# Reading a nanobody interface with a DUF2969 protein

A leucine on one strand of the target, the DUF2969 domain-containing protein from Vagococcus, offers a binder two things: a backbone for hydrogen bonds and a nonpolar side chain for packing. The site around it mixes hydrophobic and acidic residues.

Target sequence: MKKNKSVEVELNEVTVQRNGEMVTIYQLTSGKTVIGEITELSENKFQVSSGTSFNLFTKSIDSGCEELLRYWNLTN

Starting nanobody: QVQLVESGGGLVQAGGSLRLSCAASGRTSSIYVMAWFRQAPGKEREFVAAVSKLRITSYADSVKGRFTISRDNAKNTVFLQMNSLKPEDTAVYYCAAGLRLGPPRLERNYDYWGQGTQVTVSS

Predicted complex (target, then binder):
């Protein structure tokens, strides 16, 4: 990408029900496009995913966002 | 330690705009996220917006589309551009800073807080 301006990225908190439990997820978006999701599993464990093929764990939301942005930049 | 100083508050008529600034000083290299909270009289303090060092932003639903948060990492300053102001936006606005991007709405994720700046929106 050859733009001089940063792509604006937003983190949105969403609470969903999974297996009878309310789970907090964080969606990373650029405009209307969802880059990926970060699911809080515990205080220091977050599942980071984009589509069906990108999946890993991080210890923090900020590390999760960095991994999603790295993945996104390499594939878009 | 980190110190945060807000500025830009004031009196404005409904529909108007204000731009708040918050300058951080001290051990600023450890700051990862900066945020704005607000507290109206008789209400609990509420989250407004946050921006990380990577410029990842989050907004409360009540301000989306009207407020824009931004930051200048070189100057360790965060800004809140407030457009289309409503009387219900009247509050003391607090700058906050944290070492990690935790859940943006939770006050406990922010280690440093400013003294606040008053914003009053008249009808």
């Amino acid at each position: 990408m050859k733009k001089n301006k940063s792509v604006e990225v937003e983190l949105n908190e969403v609470t969903v029900q999974r297996n009878g439990e309310m789970v907090t997820i964080y969606q990373l978006t650029s405009g209307k496009t969802v880059i990926g999701e970060i699911t809080e599993l515990s205080e220091n464990k977050f599942q980071v995913s984009s589509g069906t093929s990108f999946n890993l764990f991080t210890k923090s939301i900020d590390s999760g966002c960095e991994e999603l942005l790295r993945y996104w930049n390499l594939t878009n | 330690q980190v110190q945060l100083v807000e500025s830009g508050g004031g009196l404005v008529q409904a529909g108007g705009s204000l731009r708040l600034s918050c300058a951080a000083s001290g051990r600023t290299s450890s700051i990862y996220v900066m945020a704005w909270f607000r507290q109206a009289p008789g209400k609990e303090r509420e989250f407004v917006a946050a921006v990380s060092k990577l410029r990842i932003t989050s907004y409360a639903d009540s301000v989306k589309g009207r407020f824009t948060i931004s930051r200048d990492n070189a100057k360790n300053t965060v800004f809140l551009q407030m457009n289309s102001l409503k009387p219900e936006d009247t509050a003391v606005y607090y700058c906050a800073a944290g070492l990690r991007l935790g859940p943006p709405r939770l006050e406990r994720n922010y280690d440093y807080w400013g003294q606040g700046t008053q914003v009053t929106v008249s009808s």

That leucine is target L11, with each chain numbered sequentially rather than by an antibody scheme. The binder's CDR2 loop pairs with the backbone of target V9 and L11, while CDR1 and CDR3 reach the helix carrying target D62.

All structures and outcomes are computed, so a model's rating of the interface, not an experiment, settles each comparison. Every substitution is in the binder, and each mutant is built from and compared with the running best, initially the starting nanobody.

## L54->I

What happens when this CDR2 leucine becomes its isomer?

Prediction: Predicted binding is essentially unchanged, and L54 stays. Both side chains only graze target E66 and L69, so the position of the branch probably matters little.

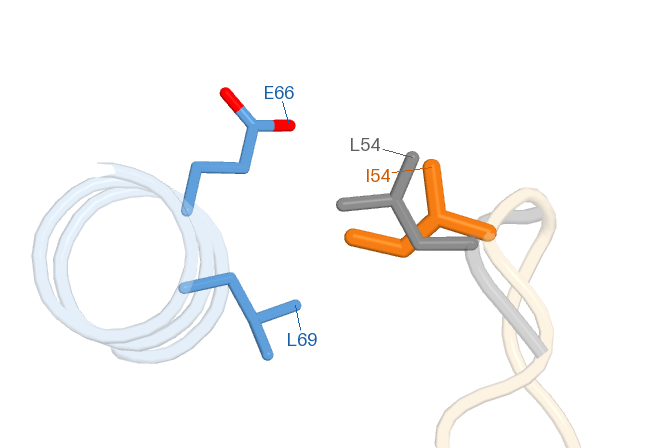
L54->I beside target E66 and L69, with the old side chain gray, the new one orange and target residues blue. In every panel, a dashed line is a polar contact in that particular model; only those that persist from model to model count as bonds in the text.

## L54->R

How does a positive charge fare at the same position?

Prediction: The mutant is a poorer predicted binder and is dropped. Leucine lightly touches target E66 and L69. Arginine might seem to suit the glutamate, but the mutant cannot be placed reliably, so contacts do not explain the loss.

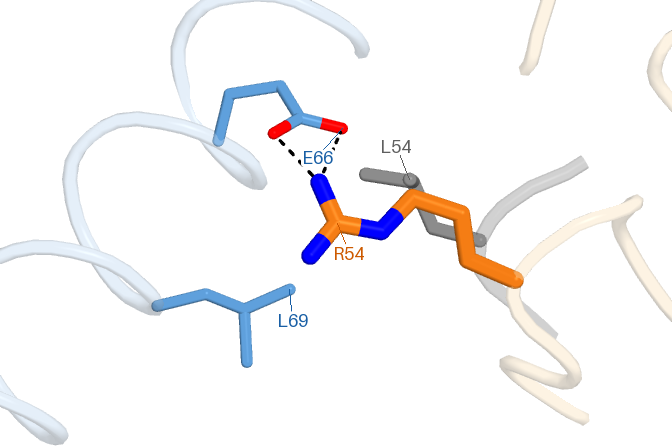
L54->R near target E66 and L69.

## P103->S

What follows from replacing this CDR3 proline with serine?

Prediction: Predicted binding is improved, and this becomes the running best. Proline rests against target I61, whereas serine hydrogen-bonds to target E13 and lies against Y26. The gain plausibly comes from giving the carboxylate a hydrogen-bond donor, which proline lacks.

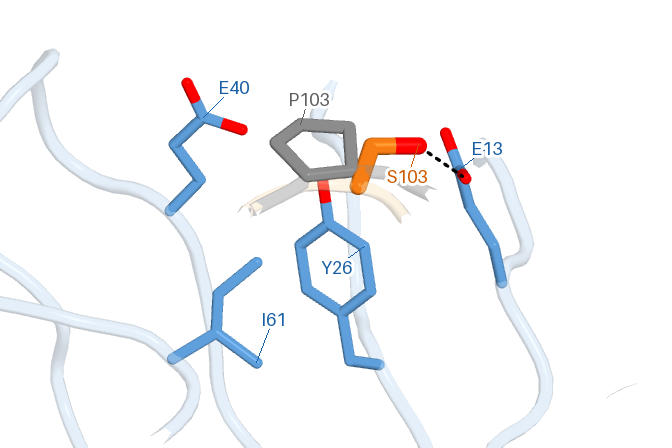
P103->S with target E13, Y26, E40 and I61.

## Y32->T and R105->S

What do smaller hydroxyl-bearing residues do at these CDR1 and CDR3 positions?

Prediction: The pair scores about level with the running best and is not kept. Threonine retains little of tyrosine's packing against target D62, and serine turns a salt bridge with target E13 into a hydrogen bond. Neither large side chain seems essential, although opposing effects could cancel.

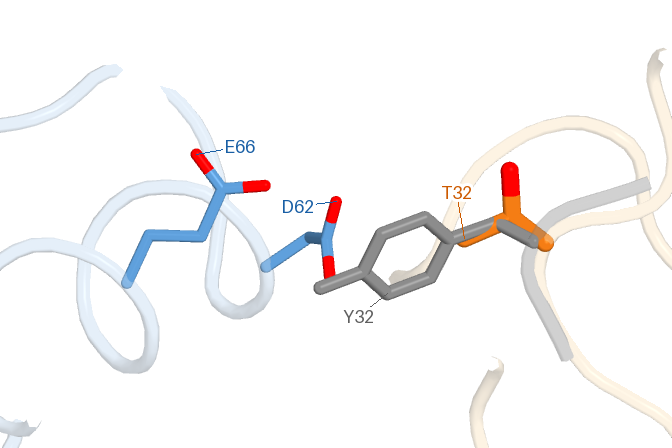
Y32->T near target D62 and E66.

## I56->V and P104->A

How does the design respond to trimming a residue in each of CDR2 and CDR3?

Prediction: It is predicted to bind far more weakly, and both substitutions are discarded. Binder I56 nestles among target V9, L11, L28, C65 and L69, while binder P104 meets target L11. Lost hydrophobic packing is a reasonable guess, but the mutant's pose is uncertain and neither change is isolated.

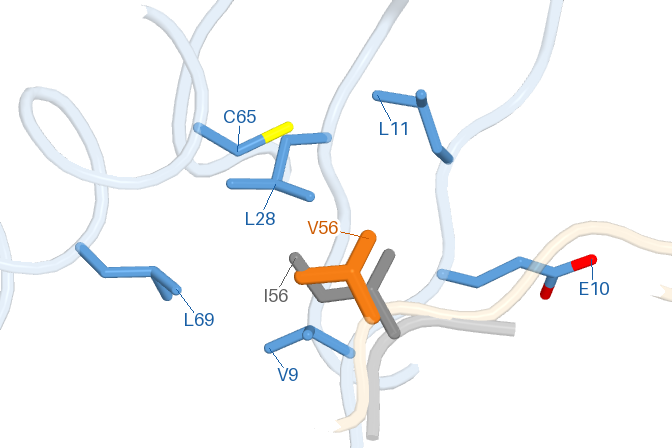
I56->V among target V9, E10, L11, L28, C65 and L69.

## I56->W and S103->N

What if position 56 grows instead, together with position 103?

Prediction: This mutant scores far below the running best and is set aside. Tryptophan may crowd the hydrophobic patch that isoleucine occupies, and asparagine may disturb serine's contacts with target E13 and Y26. No dependable structure emerges to test either idea.

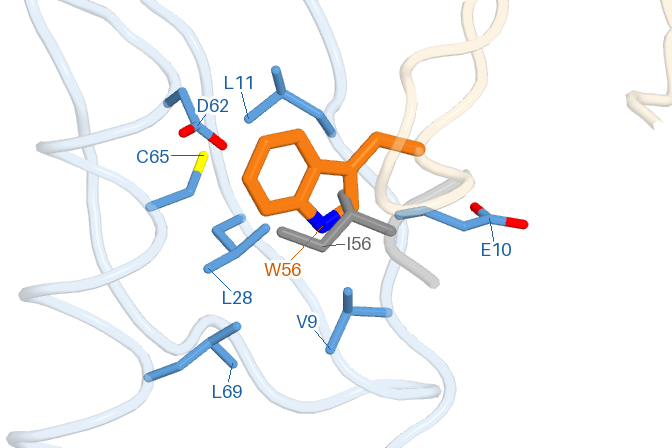
I56->W with target V9, L11, L28, D62, C65 and L69.

## L101->Y

What does tyrosine do in place of this CDR3 leucine?

Prediction: Predicted binding is reduced, so L101 remains. Leucine sits against target I61 and D62 on the helix. A longer, rigid ring may fit less easily there, though the model cannot position the mutant with confidence.

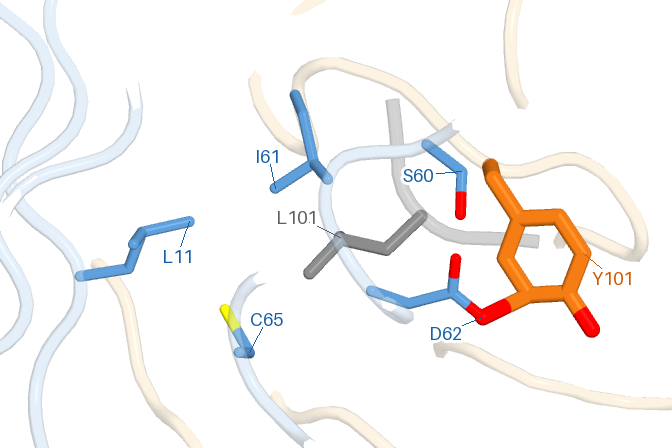
L101->Y near target L11, I61, D62 and C65.

## L101->I

And what about isoleucine, which has leucine's volume?

Prediction: It makes a far poorer predicted binder and is not adopted. Without a reliable pose, the fate of the contacts with target I61 and D62 is unknown. Shape is the likely issue, since isoleucine branches next to the backbone and can restrict a loop's conformation.

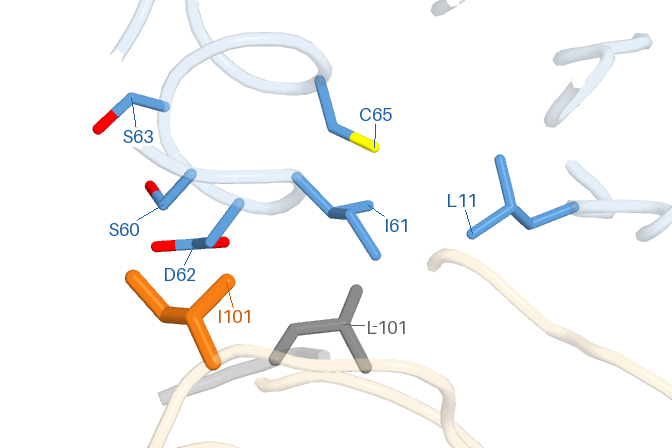
L101->I near target L11, I61, D62 and C65.

## Y32->F and S103->G

What is the effect of removing a hydroxyl from both CDR1 and CDR3?

Prediction: The mutant scores below the running best, which stands. Glycine cannot supply serine's side-chain hydrogen bond to target E13, while phenylalanine could in principle still lean on target D62. That casts suspicion on position 103, but the changes come together and the new geometry is unresolved.

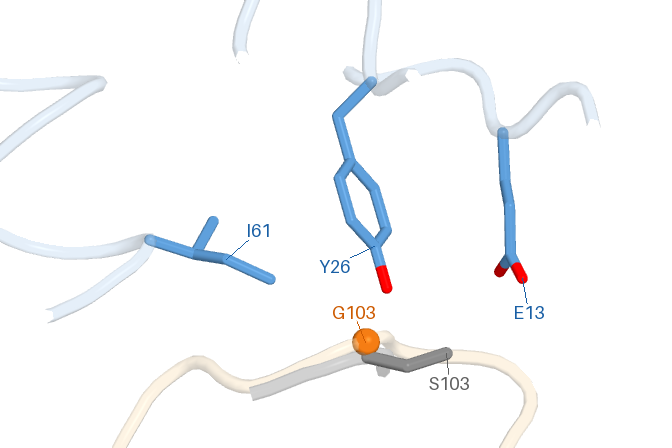
S103->G beside target E13, Y26 and I61.

## R55->P and T57->Y

How do a proline and a tyrosine fare on either side of binder I56?

Prediction: The mutant is predicted to bind more tightly, and both substitutions join S103 in the running best. Tyrosine adds packing against target E8 and preserves the backbone pairing with target V9 and L11. Proline, like arginine, only brushes target V9, and binder I56 loses its contact with that residue. The added packing or a stiffer CDR2 could help, but their shares cannot be separated.

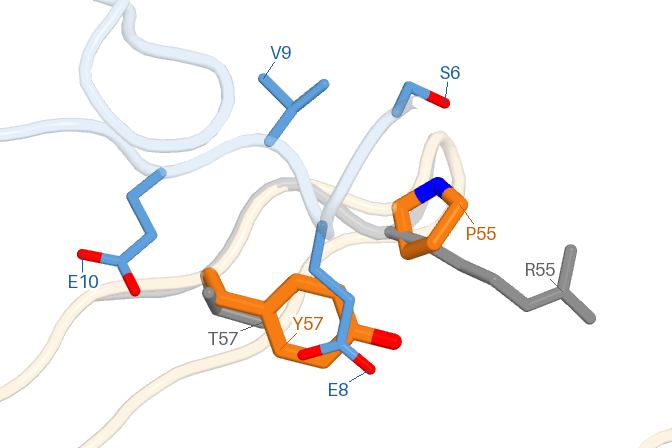
R55->P and T57->Y alongside target S6, E8, V9 and E10.

## I56->A

What happens when position 56 alone shrinks to a methyl side chain?

Prediction: Predicted binding is greatly reduced, and I56 is retained. Isoleucine contacts target E10, L11, L28, C65 and L69, but with alanine the binder shifts and this position meets target Q17 and E21. Binder Y57 and S58 lose their hydrogen bonds to target L11, and binder S103 leaves target Y26. Isoleucine therefore appears to anchor the whole arrangement.

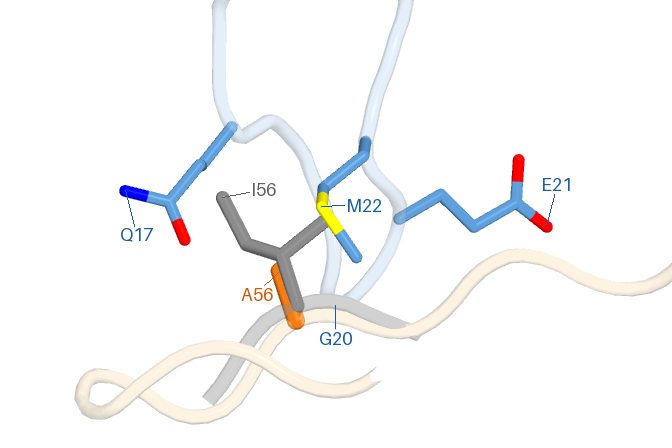
I56->A, with the old binder laid onto the new pose, near target Q17, G20, E21 and M22.

## Y32->G

What comes of removing this CDR1 side chain altogether?

Prediction: The result is a better predicted binder, and G32 is carried forward. Tyrosine lies against target D62, whereas glycine makes no lasting contact and binder R100 now packs there. Removing the ring may give CDR3 room to settle against the helix.

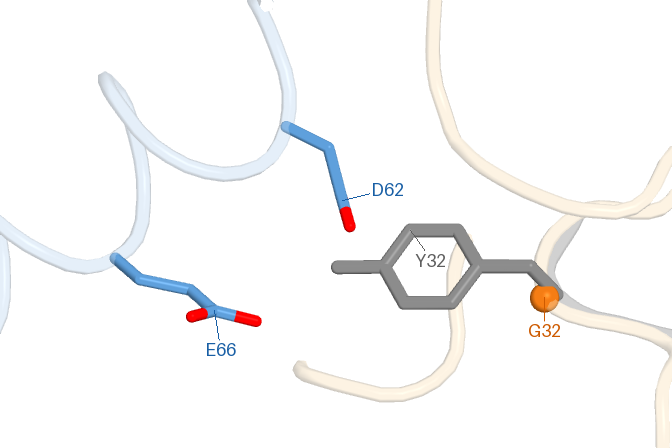
Y32->G near target D62 and E66.

## I56->W

How does tryptophan behave here as a lone substitution?

Prediction: It scores far below the running best and is rejected. Tryptophan keeps target L11 and C65, adds V9 and hydrogen-bonds to D62, but gives up L28 and L69. Binder L101 switches its backbone hydrogen bond from target D62 to I61, and binder R100 loses its packing. The bulky ring seems to fit the patch poorly and to displace CDR3.

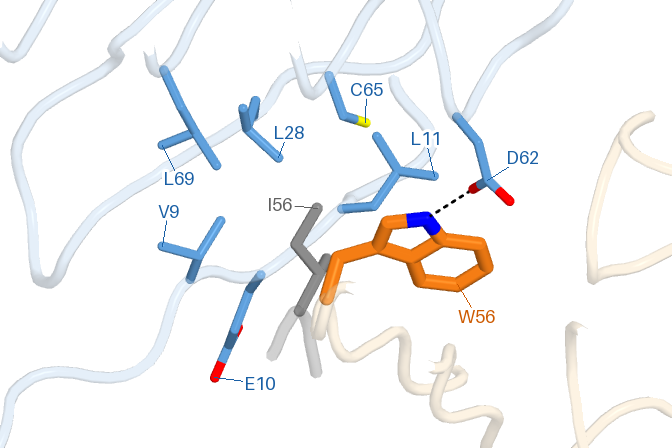
I56->W among target V9, L11, L28, D62, C65 and L69.

## L101->F

What does an aromatic ring without a hydroxyl do at position 101?

Prediction: The mutant is predicted to bind more weakly, so leucine stays. Phenylalanine retains the contact with target L11 and the backbone bond to target D62, but its packing moves from D62 to target C65. Binder R100 also loses D62, suggesting that the ring unsettles the neighbouring fit.

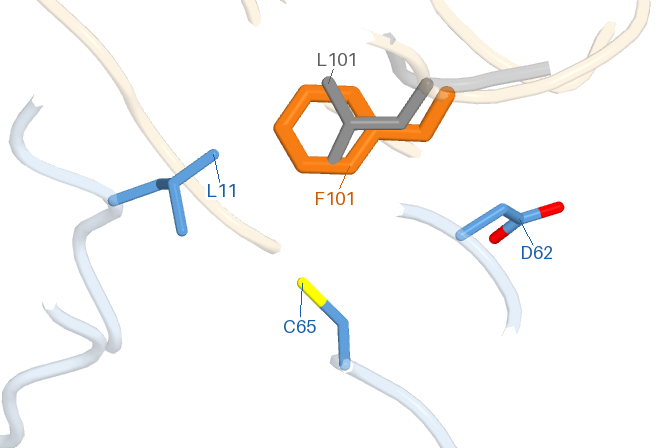
L101->F beside target L11, D62 and C65.

## R100->Y

What changes when this CDR3 arginine becomes tyrosine?

Prediction: Predicted binding is about the same, and R100 is kept. Both residues rest on target D62, so covering that surface may matter more than complementing its charge.

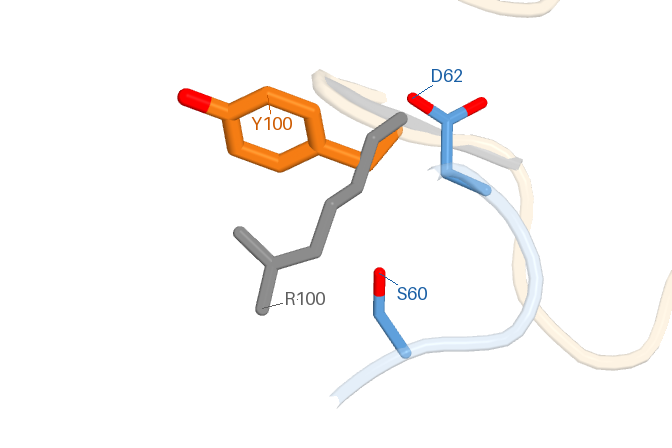
R100->Y near target S60 and D62.

## R100->S and R108->Y

How does exchanging two CDR3 arginines for serine and tyrosine play out?

Prediction: This is a poorer predicted binder, and neither change is kept. Serine hardly reaches target D62, and binder L101 loses its packing and backbone-to-backbone bond there. New hydrogen bonds, from the backbones of binder L101 and G102 to D62 and from binder S103 to target Y26, apparently do not compensate. Position 108 has no persistent contact in either form, making position 100 the likelier, though unproven, cause.

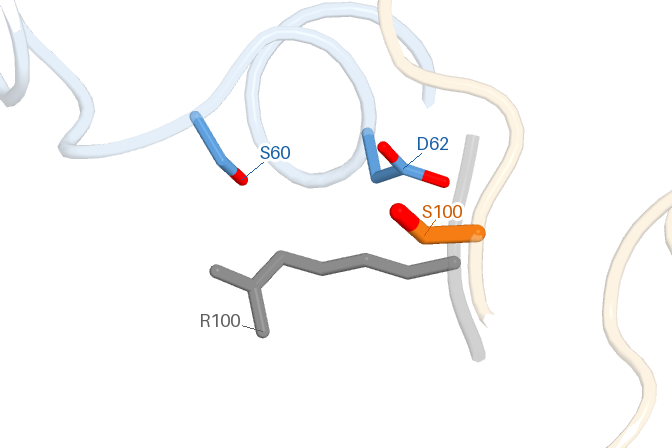
R100->S near target S60 and D62.

## Y57->V

What happens when valine replaces the new CDR2 tyrosine?

Prediction: The mutant roughly ties with the running best, which keeps Y57. Valine maintains the backbone pairing with target V9 and L11 and touches target E10 as well as E8, while binder I56 regains target V9. An aromatic ring thus seems unnecessary here.

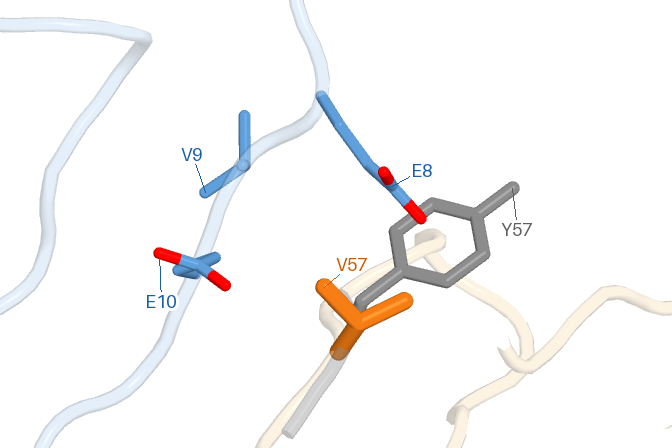
Y57->V alongside target E8, V9 and E10.

## L101->W

How does the largest aromatic side chain fare at position 101?

Prediction: Predicted binding is sharply reduced, and L101 remains. Tryptophan preserves leucine's contacts with target L11 and D62 and adds I61, and binder I56 gains target E10. However, binder P104 comes away from target L11. Crowding within CDR3 is possible, but the contacts do not fully explain so large a drop.

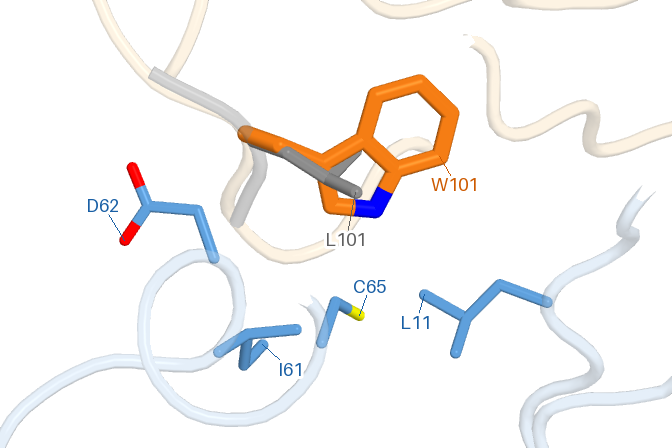
L101->W with target L11, I61, D62 and C65.

## The design with Y32->G, R55->P, T57->Y and P103->S

The overall best design carries these four substitutions. It is a far better predicted binder than the start, with an interface modelled at moderate confidence.

Final sequence: QVQLVESGGGLVQAGGSLRLSCAASGRTSSIGVMAWFRQAPGKEREFVAAVSKLPIYSYADSVKGRFTISRDNAKNTVFLQMNSLKPEDTAVYYCAAGLRLGSPRLERNYDYWGQGTQVTVSS

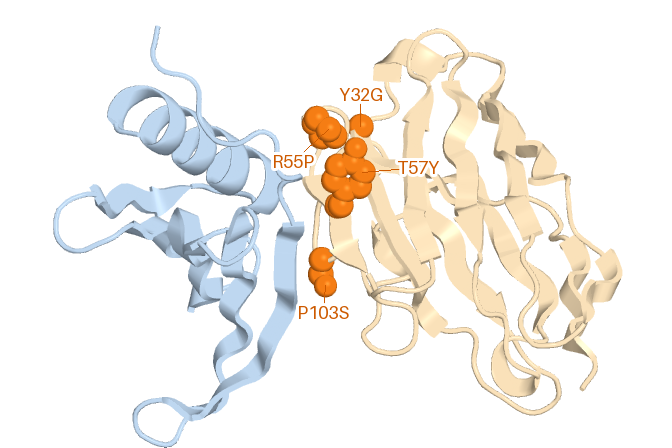
The whole final complex, with the target pale blue, the binder pale orange and side chains that differ from the start as orange spheres.

## What this target wants from a binder

The predictions favor two closely fitted aliphatic residues: binder I56 against target L11, L28, C65 and L69, and binder L101 against target L11 and D62. They also favor preserving the CDR2 backbone pairing with target V9 and L11. With proline at binder position 55, either tyrosine or valine serves at 57.

Around this core, the favored binder has serine at 103 to hydrogen-bond with target E13, glycine at 32, and a large side chain such as arginine or tyrosine at 100 to cover target D62. Leucine or isoleucine suits position 54.

The predictions argue against shrinking or enlarging binder I56, putting an aromatic residue or isoleucine at 101, and placing arginine at 54. Extra contacts do not improve predicted binding in these mutants when they come at the expense of the core's fit.